User: The target is a GIY-YIG nuclease family protein from the Patescibacteria group.

Target sequence: MKYTVYVVRNRERNKIYIGYTSNLIKRLARHNKELPGKKSSFTSKMNGHWEVAYSEDHSTIEEAMAREKYLKSYRGRAFIKKIIGQ

Starting nanobody, numbered sequentially along the chain: EVQLVESGGGLVQAGGSLRLSCAASGFTFSSTPMTWYRQAPGKEREWVAAIDNGGLALYADSVKGRFTISRDNSKNTVYLQMNSLKPEDTAVYYCNVLLKKSRSIYLSYWGQGTQVTVSS

Predicted complex (target, then binder):
Amino acid sequence: MKYTVYVVRNRERNKIYIGYTSNLIKRLARHNKELPGKKSSFTSKMNGHWEVAYSEDHSTIEEAMAREKYLKSYRGRAFIKKIIGQ
Amino acid sequence: EVQLVESGGGLVQAGGSLRLSCAASGFTFSSTPMTWYRQAPGKEREWVAAIDNGGLALYADSVKGRFTISRDNSKNTVYLQMNSLKPEDTAVYYCNVLLKKSRSIYLSYWGQGTQVTVSS
């Protein structure tokens, strides 16, 4: 089973979201669709305007969760900004 | 060299149809999901549709039922069939792919886009 750690961005608002999933294309669709009861979530405020800027594949969910935690840290976010050109 | 070349845009009246193509080269197309986005002047870039390497298609709510994404792996091309076009579909349409940059890291690549203009 493949687990993907990903970064989606809204290029106009210069915002990112970091997550993990077993199915990136479906998760991207969810970030971009308006869902009942989701209007106040961070990603739902930018519905339709998310693109994947970065991803990493991992073989275990534990590796993906640990990597996501790191990428959400101060150093991890600095790494992301540098690699995606922000 | 990775290349994504969109084509098939043009001027069409509301209710009309267009078929967009994105010709891809420089990577293994058959194993790679492909995505369409669009951007109208003064608006944020909007996700439109995606297709995985097995042909699973997903659509934005604003285009579902009117647009069909498909792929032809023998031609390294992804298509967007746009029916029942509306003035709000007016935009530059971009294809997008996520490709391996190093070991397990993937980055996003974009075409230059093709203009679609829908007149009322």

Reply: The structures and binding outcomes here are all predictions, with no affinity measurements behind them.

User: What do Y106G and S108P in the binder's CDR3 do?

Reply: They are predicted to strengthen binding, and this variant becomes the incumbent. Tyr106 had side-chain contacts with target Ser55 and Asp57. Gly106 gives those up, but keeps the backbone pairing with Ser55 and adds another hydrogen bond to it. Pro108 trades serine's hydrogen bond to the target's Val52 backbone for packing against Ala53. Salt bridges also appear, from binder Arg45 to target Glu51 and binder Lys100 to target Asp57. Proline may steady CDR3 along this target strand, though neither mutation is tested alone.

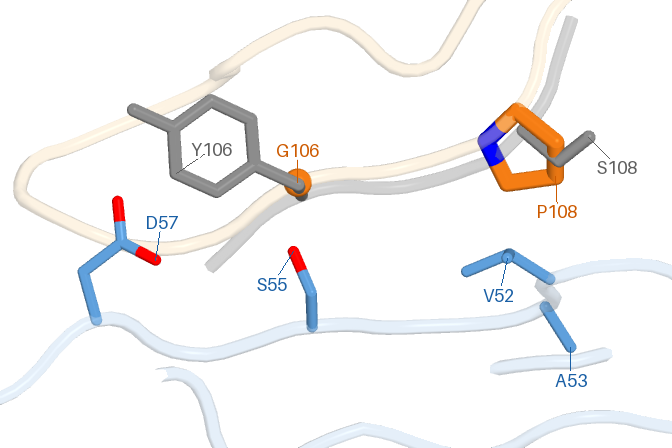
Y106G and S108P beside target Val52, Ala53, Ser55 and Asp57, with old side chains gray, new ones orange and target residues blue. Here and below, any dashes link polar atoms that lie close in one sampled model; the text follows the consensus of the predictions, so the two can differ.

User: What about L58I in CDR2 with L98P in CDR3?

Reply: The pair is predicted to weaken binding sharply, and no reliable complex emerges. In the incumbent, Leu58 rests against Ile25, Lys26 and Ala29 on a target helix, while Leu98 meets target Val52. Both hydrophobic contacts are put at risk, and proline also removes a backbone hydrogen-bond donor.

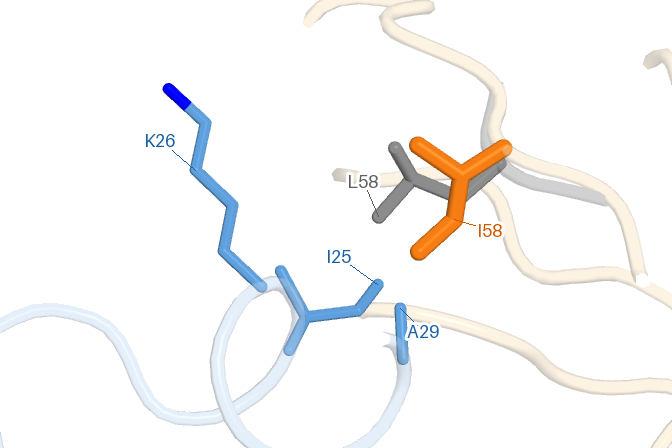
L58I near target Ile25, Lys26 and Ala29, with the variant overlaid on the incumbent's pose.

User: And I105V with P108A, both in CDR3?

Reply: Predicted binding is much weaker. Val105 still touches target Tyr54, as isoleucine did, but Ala108 only grazes target Val52 and Ala53. Binder Arg45 loses its salt bridge, and Gly106 loses its extra hydrogen bond. Removing the proline ring may loosen this stretch of the loop.

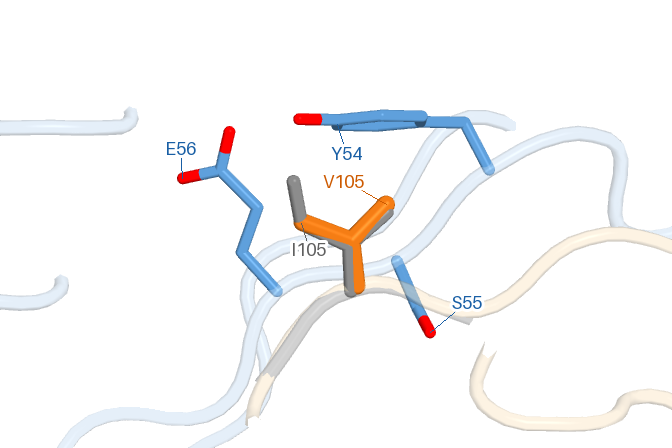
I105V beside target Tyr54, Ser55 and Glu56.

User: Suppose CDR3 takes two leucines, S104L and G106L.

Reply: Predicted binding is essentially unchanged, so the incumbent stays. Both positions keep their backbone hydrogen bonds, 104 with target Asp57 and 106 with target Ser55. Packing against Asp57 shifts from position 104 to Leu106, while binder Lys100 loses its salt bridge. Main-chain pairing depends little on side-chain identity, which may explain the tolerance.

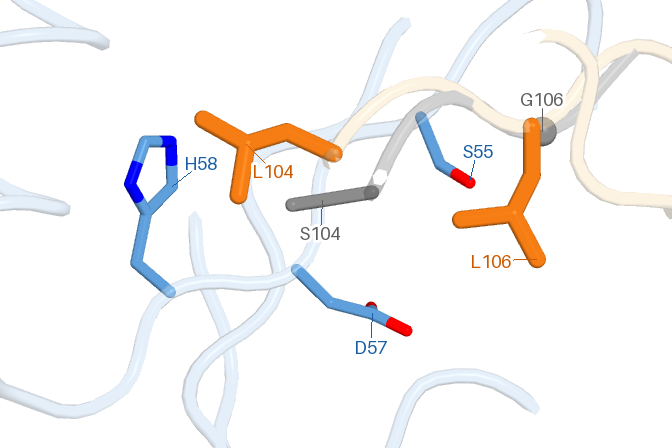
S104L and G106L alongside target Ser55, Asp57 and His58.

User: How does A50F in CDR2 fare with G106H?

Reply: A large weakening of binding is predicted, with no dependable docked structure. Binder Ala50 sits against target Ile25, where a phenyl ring may not fit. Histidine could also disturb the pairing of position 106 with target Ser55, although leucine was accommodated there in the previous variant.

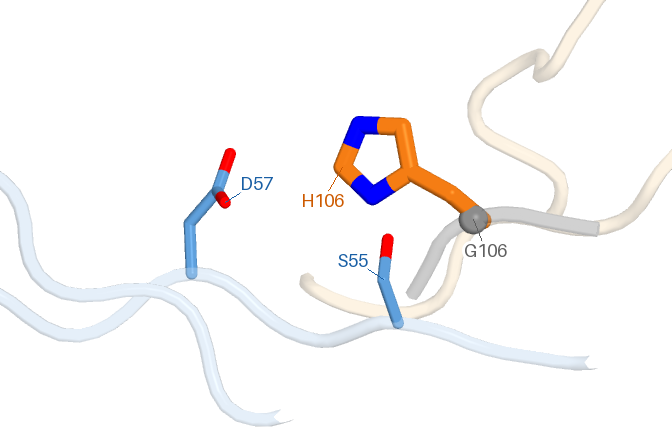
G106H with target Ser55 and Asp57.

User: What happens when L58I is paired with L107I in CDR3?

Reply: This is predicted to weaken binding. Ile58 keeps target Lys26 and Ala29 but loses Ile25. Ile107 settles against target Tyr54, which Leu107 only brushed in the incumbent. Isoleucine branches closer to the backbone than leucine, so the lost reach to Ile25 is a plausible cause, though the pair leaves that open.

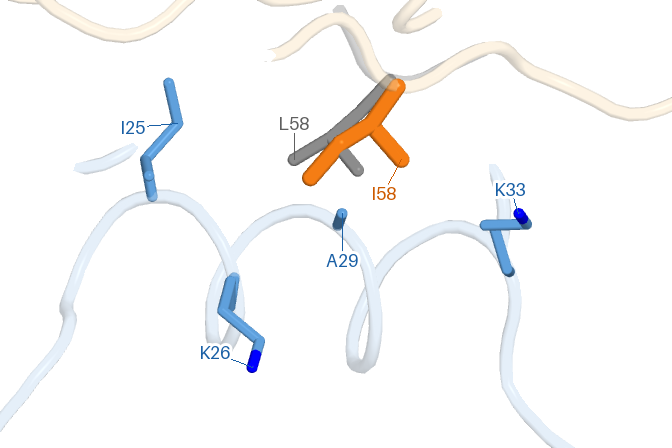
L58I near target Ile25, Lys26, Ala29 and Lys33.

User: And L58A by itself?

Reply: Binding is predicted to weaken greatly. Where leucine covered target Ile25, Lys26 and Ala29, alanine makes only a faint contact with Ala29. This single mutation isolates position 58, and suggests that the helix surface needs a hydrophobic side chain long enough to span those residues.

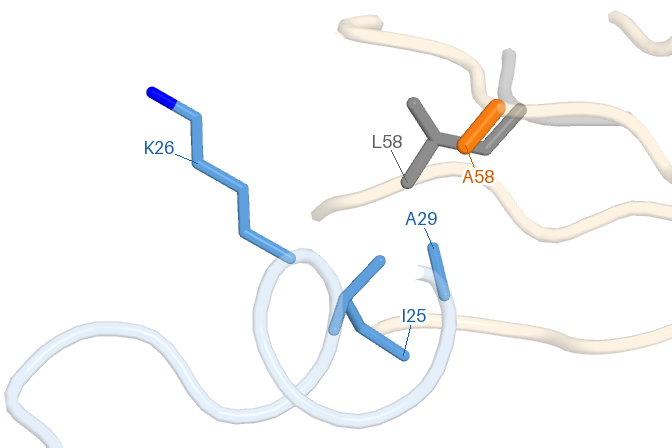
L58A facing target Ile25, Lys26 and Ala29.

User: What comes of I51Y in CDR2 plus P108G?

Reply: The variant is predicted to bind far more weakly. Binder Ile51 had a marginal contact with target Ile25, and Tyr51 makes no lasting contact. Gly108 replaces proline's packing on target Ala53 with a backbone hydrogen bond, and binder Arg45 and Trp110 gain hydrogen bonds too. These evidently do not compensate, perhaps because glycine loosens CDR3 or tyrosine disturbs the nanobody's own packing.

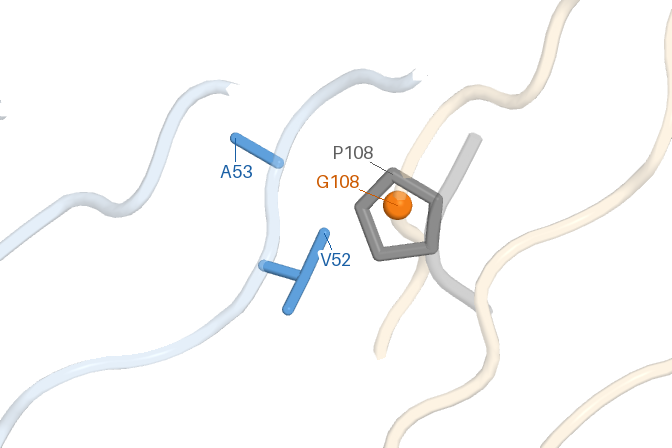
P108G beside target Val52 and Ala53.

User: What about S102T and S104T in CDR3?

Reply: Together they are predicted to strengthen binding, making this the new incumbent. Position 102 has no persistent target contact before or after. Thr104 keeps serine's backbone pairing and packing with target Asp57. The contacts do not explain the gain, though threonine's preference for extended backbones might help shape the loop.

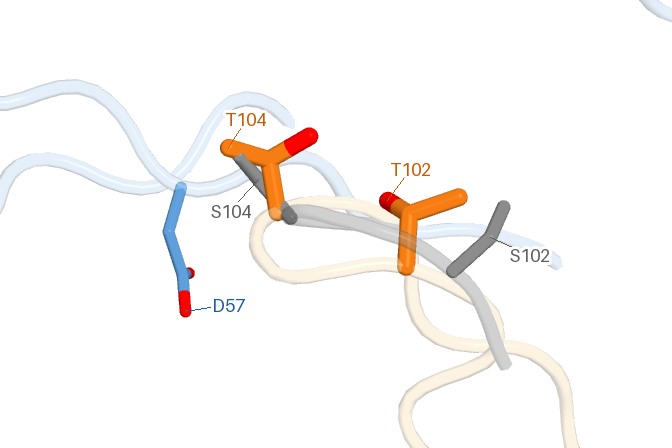
S104T and S102T with target Asp57.

User: How do A50L and G106L work together?

Reply: They are predicted to weaken binding severely, leaving no trustworthy pose. The contacts at stake are binder Ala50 with target Ile25 and binder Gly106 with target Ser55. Since Leu106 was tolerated in an earlier variant, suspicion falls on Leu50. As with phenylalanine, a larger side chain may crowd the helix.

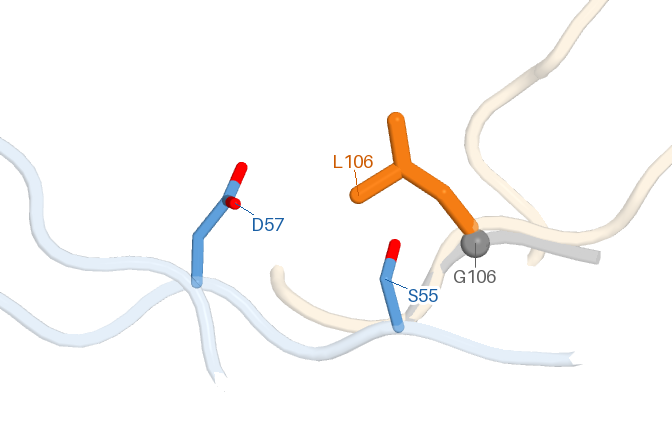
G106L next to target Ser55 and Asp57.

User: What follows from Y59S in CDR2 and L107Y?

Reply: Much weaker binding is predicted. Ser59 lacks the hydrogen bond that the backbone of Tyr59 made to target Lys33. Leu107 lies against target Tyr54 in this incumbent, whereas Tyr107 only skims target Ile83. The binder's framework suffers too: Tyr37 and Arg45 lose hydrogen bonds to target Trp50 and His49, and Glu44 loses its salt bridge to target Arg13. That spread suggests a shift in how the whole nanobody sits.

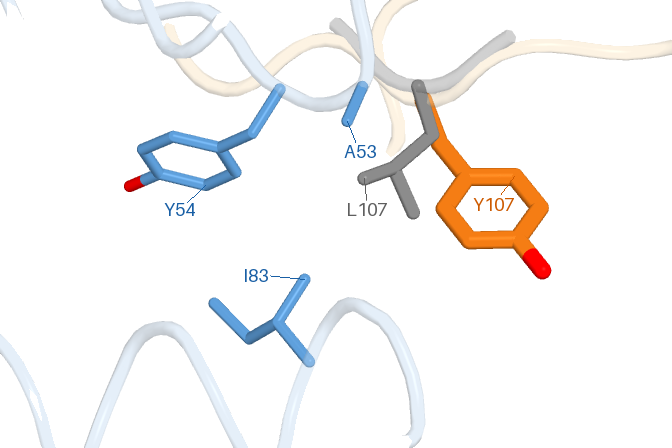
L107Y among target Ala53, Tyr54 and Ile83.

User: And T104K with I105N?

Reply: Predicted binding weakens substantially. Lys104 retains threonine's contacts with target Asp57, and Asn105 still meets target Tyr54, but binder Leu107 loses its hold on that ring. A polar amide is probably a poorer partner for the aromatic surface than isoleucine, although lysine may contribute to the loss.

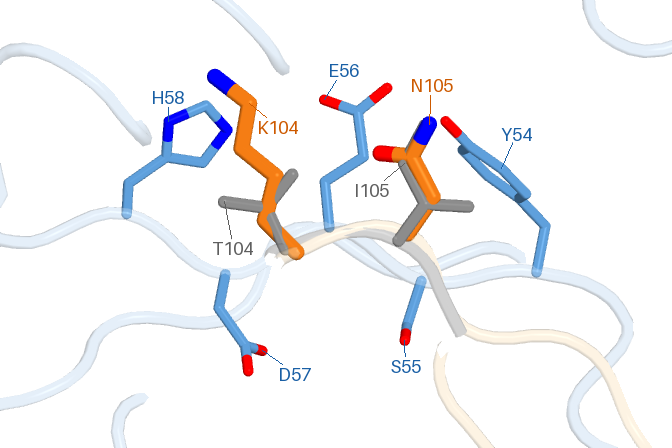
T104K and I105N along target Tyr54, Ser55, Glu56, Asp57 and His58.

User: What if those positions take T104H and I105V?

Reply: There is no appreciable change in predicted binding, and the incumbent is kept. His104 stops packing against target Asp57 but preserves the backbone pairing, while Val105 maintains a hydrophobic contact with target Tyr54. Valine's acceptability here points to P108A as the likelier problem when it accompanied I105V earlier.

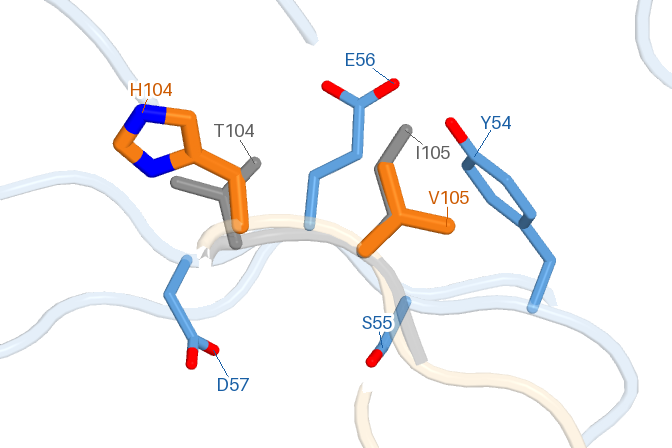
T104H and I105V along target Tyr54, Ser55, Glu56 and Asp57.

User: How about P33A in CDR1 with T104V?

Reply: Binding is predicted to stay about level, so neither is carried forward. Ala33 largely gives up proline's contact with target Ile25. Val104 keeps the backbone pairing with target Asp57 and leans on Glu56 instead. Binder Glu44 gains a hydrogen bond to target Asn10, while Leu107 slips off target Tyr54, so that slip need not be costly in itself.

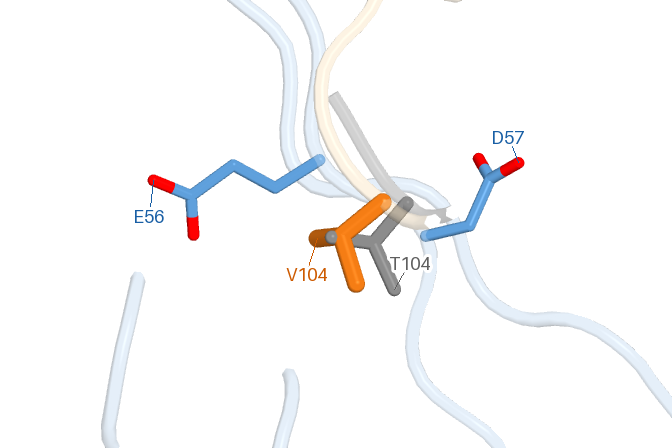
T104V beside target Glu56 and Asp57.

User: What do I51L and D52Y do in CDR2?

Reply: They are predicted to weaken binding markedly. Leu51 loses isoleucine's slight contact with target Ile25. Tyr52 touches Ile25, as aspartate did, but binder Ala50 no longer does, and Leu107 leaves target Tyr54. The bulky ring may hold CDR2 away from the helix, or the change at 51 may reshape the loop.

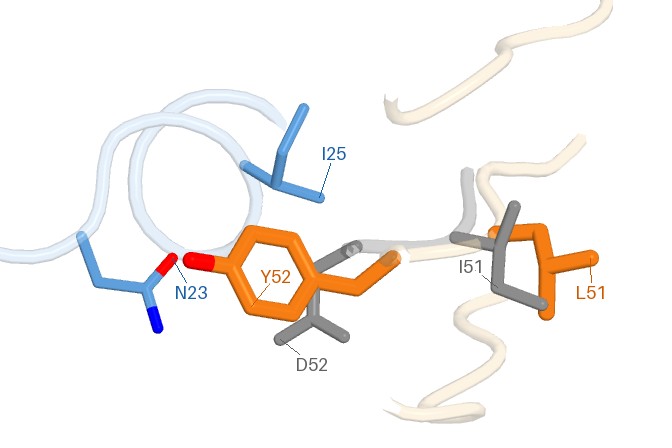
D52Y and I51L near target Asn23 and Ile25.

User: And L98E together with T104K?

Reply: The prediction is a steep weakening of binding, with no credible bound arrangement. Glutamate puts a charge where Leu98 covered hydrophobic target Val52, close to the acidic Glu51, which is likely unfavorable. Lys104 could still pair with target Asp57 in an earlier variant, but that one also fared poorly, so it cannot be cleared.

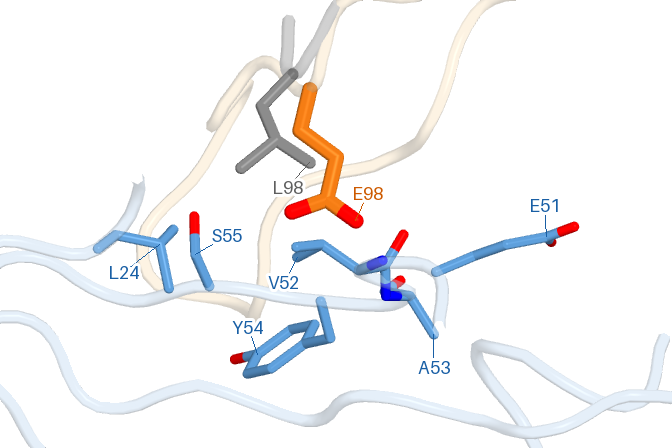
L98E near target Leu24 and Glu51 through Ser55, with the variant overlaid on the incumbent's pose.

User: What does L99V in CDR3 do alone?

Reply: It is predicted to strengthen binding, and it joins the incumbent. Neither leucine nor valine makes a sustained target contact here. Binder Lys64 is no longer close to target Lys33, which may ease repulsion, but the link to this mutation is unclear. Valine might act indirectly by stabilizing the base of CDR3.

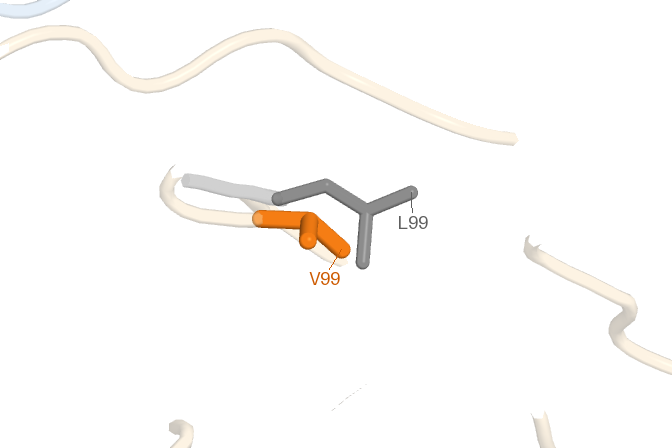
L99V, with no target residue near enough to be drawn.

User: Which design is best overall?

Reply: The one carrying L99V, S102T, S104T, Y106G and S108P. It is predicted to bind far more strongly than the starting nanobody, through a confidently modelled interface.

Its sequence is: EVQLVESGGGLVQAGGSLRLSCAASGFTFSSTPMTWYRQAPGKEREWVAAIDNGGLALYADSVKGRFTISRDNSKNTVYLQMNSLKPEDTAVYYCNVLVKKTRTIGLPYWGQGTQVTVSS

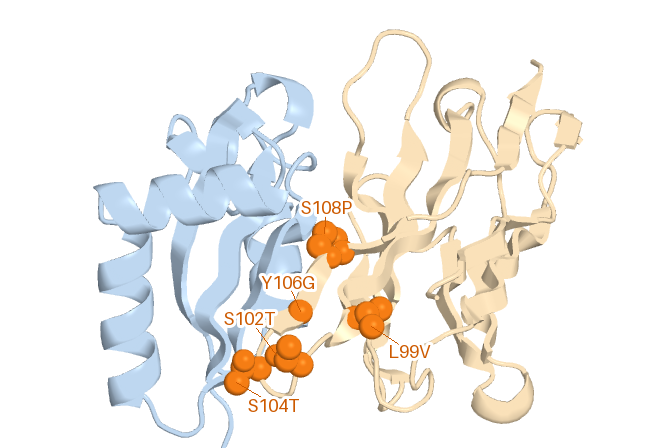
The whole final complex, with the target pale blue, the binder pale orange and side chains that differ from the start as orange spheres.

User: What does this target want from a binder?

Reply: The predictions favor a CDR3 that runs along the target strand from Val52 to Asp57, with binder positions 104 and 106 pairing through their backbones. Both accept several side chains, and the best design uses threonine and glycine, with Lys100 forming a salt bridge to target Asp57. Hydrophobic residues complete this edge: Leu98 on target Val52, isoleucine or valine at 105 and Leu107 on target Tyr54, and Pro108 on target Val52 and Ala53. Away from the contacts, Val99 is favored, as is Thr102 in combination with Thr104.

On the target helix, the predictions favor binder Leu58 across Ile25, Lys26 and Ala29, with compact Ala50 and Asp52 beside Ile25. Framework residues Tyr37, Glu44, Arg45, Trp47 and Trp110 supply further contacts, including Trp47 against the helix and Glu44 with target Arg13, but no variant tests them.

The clearest thing to avoid is shortening Leu58. Bulk at 50 or 52, replacing Ile51 or Pro108, proline or charge at 98, lysine at 104, asparagine at 105, and Ser59 with Tyr107 all appear in variants with much weaker predicted binding, though always in pairs, so their individual costs remain uncertain.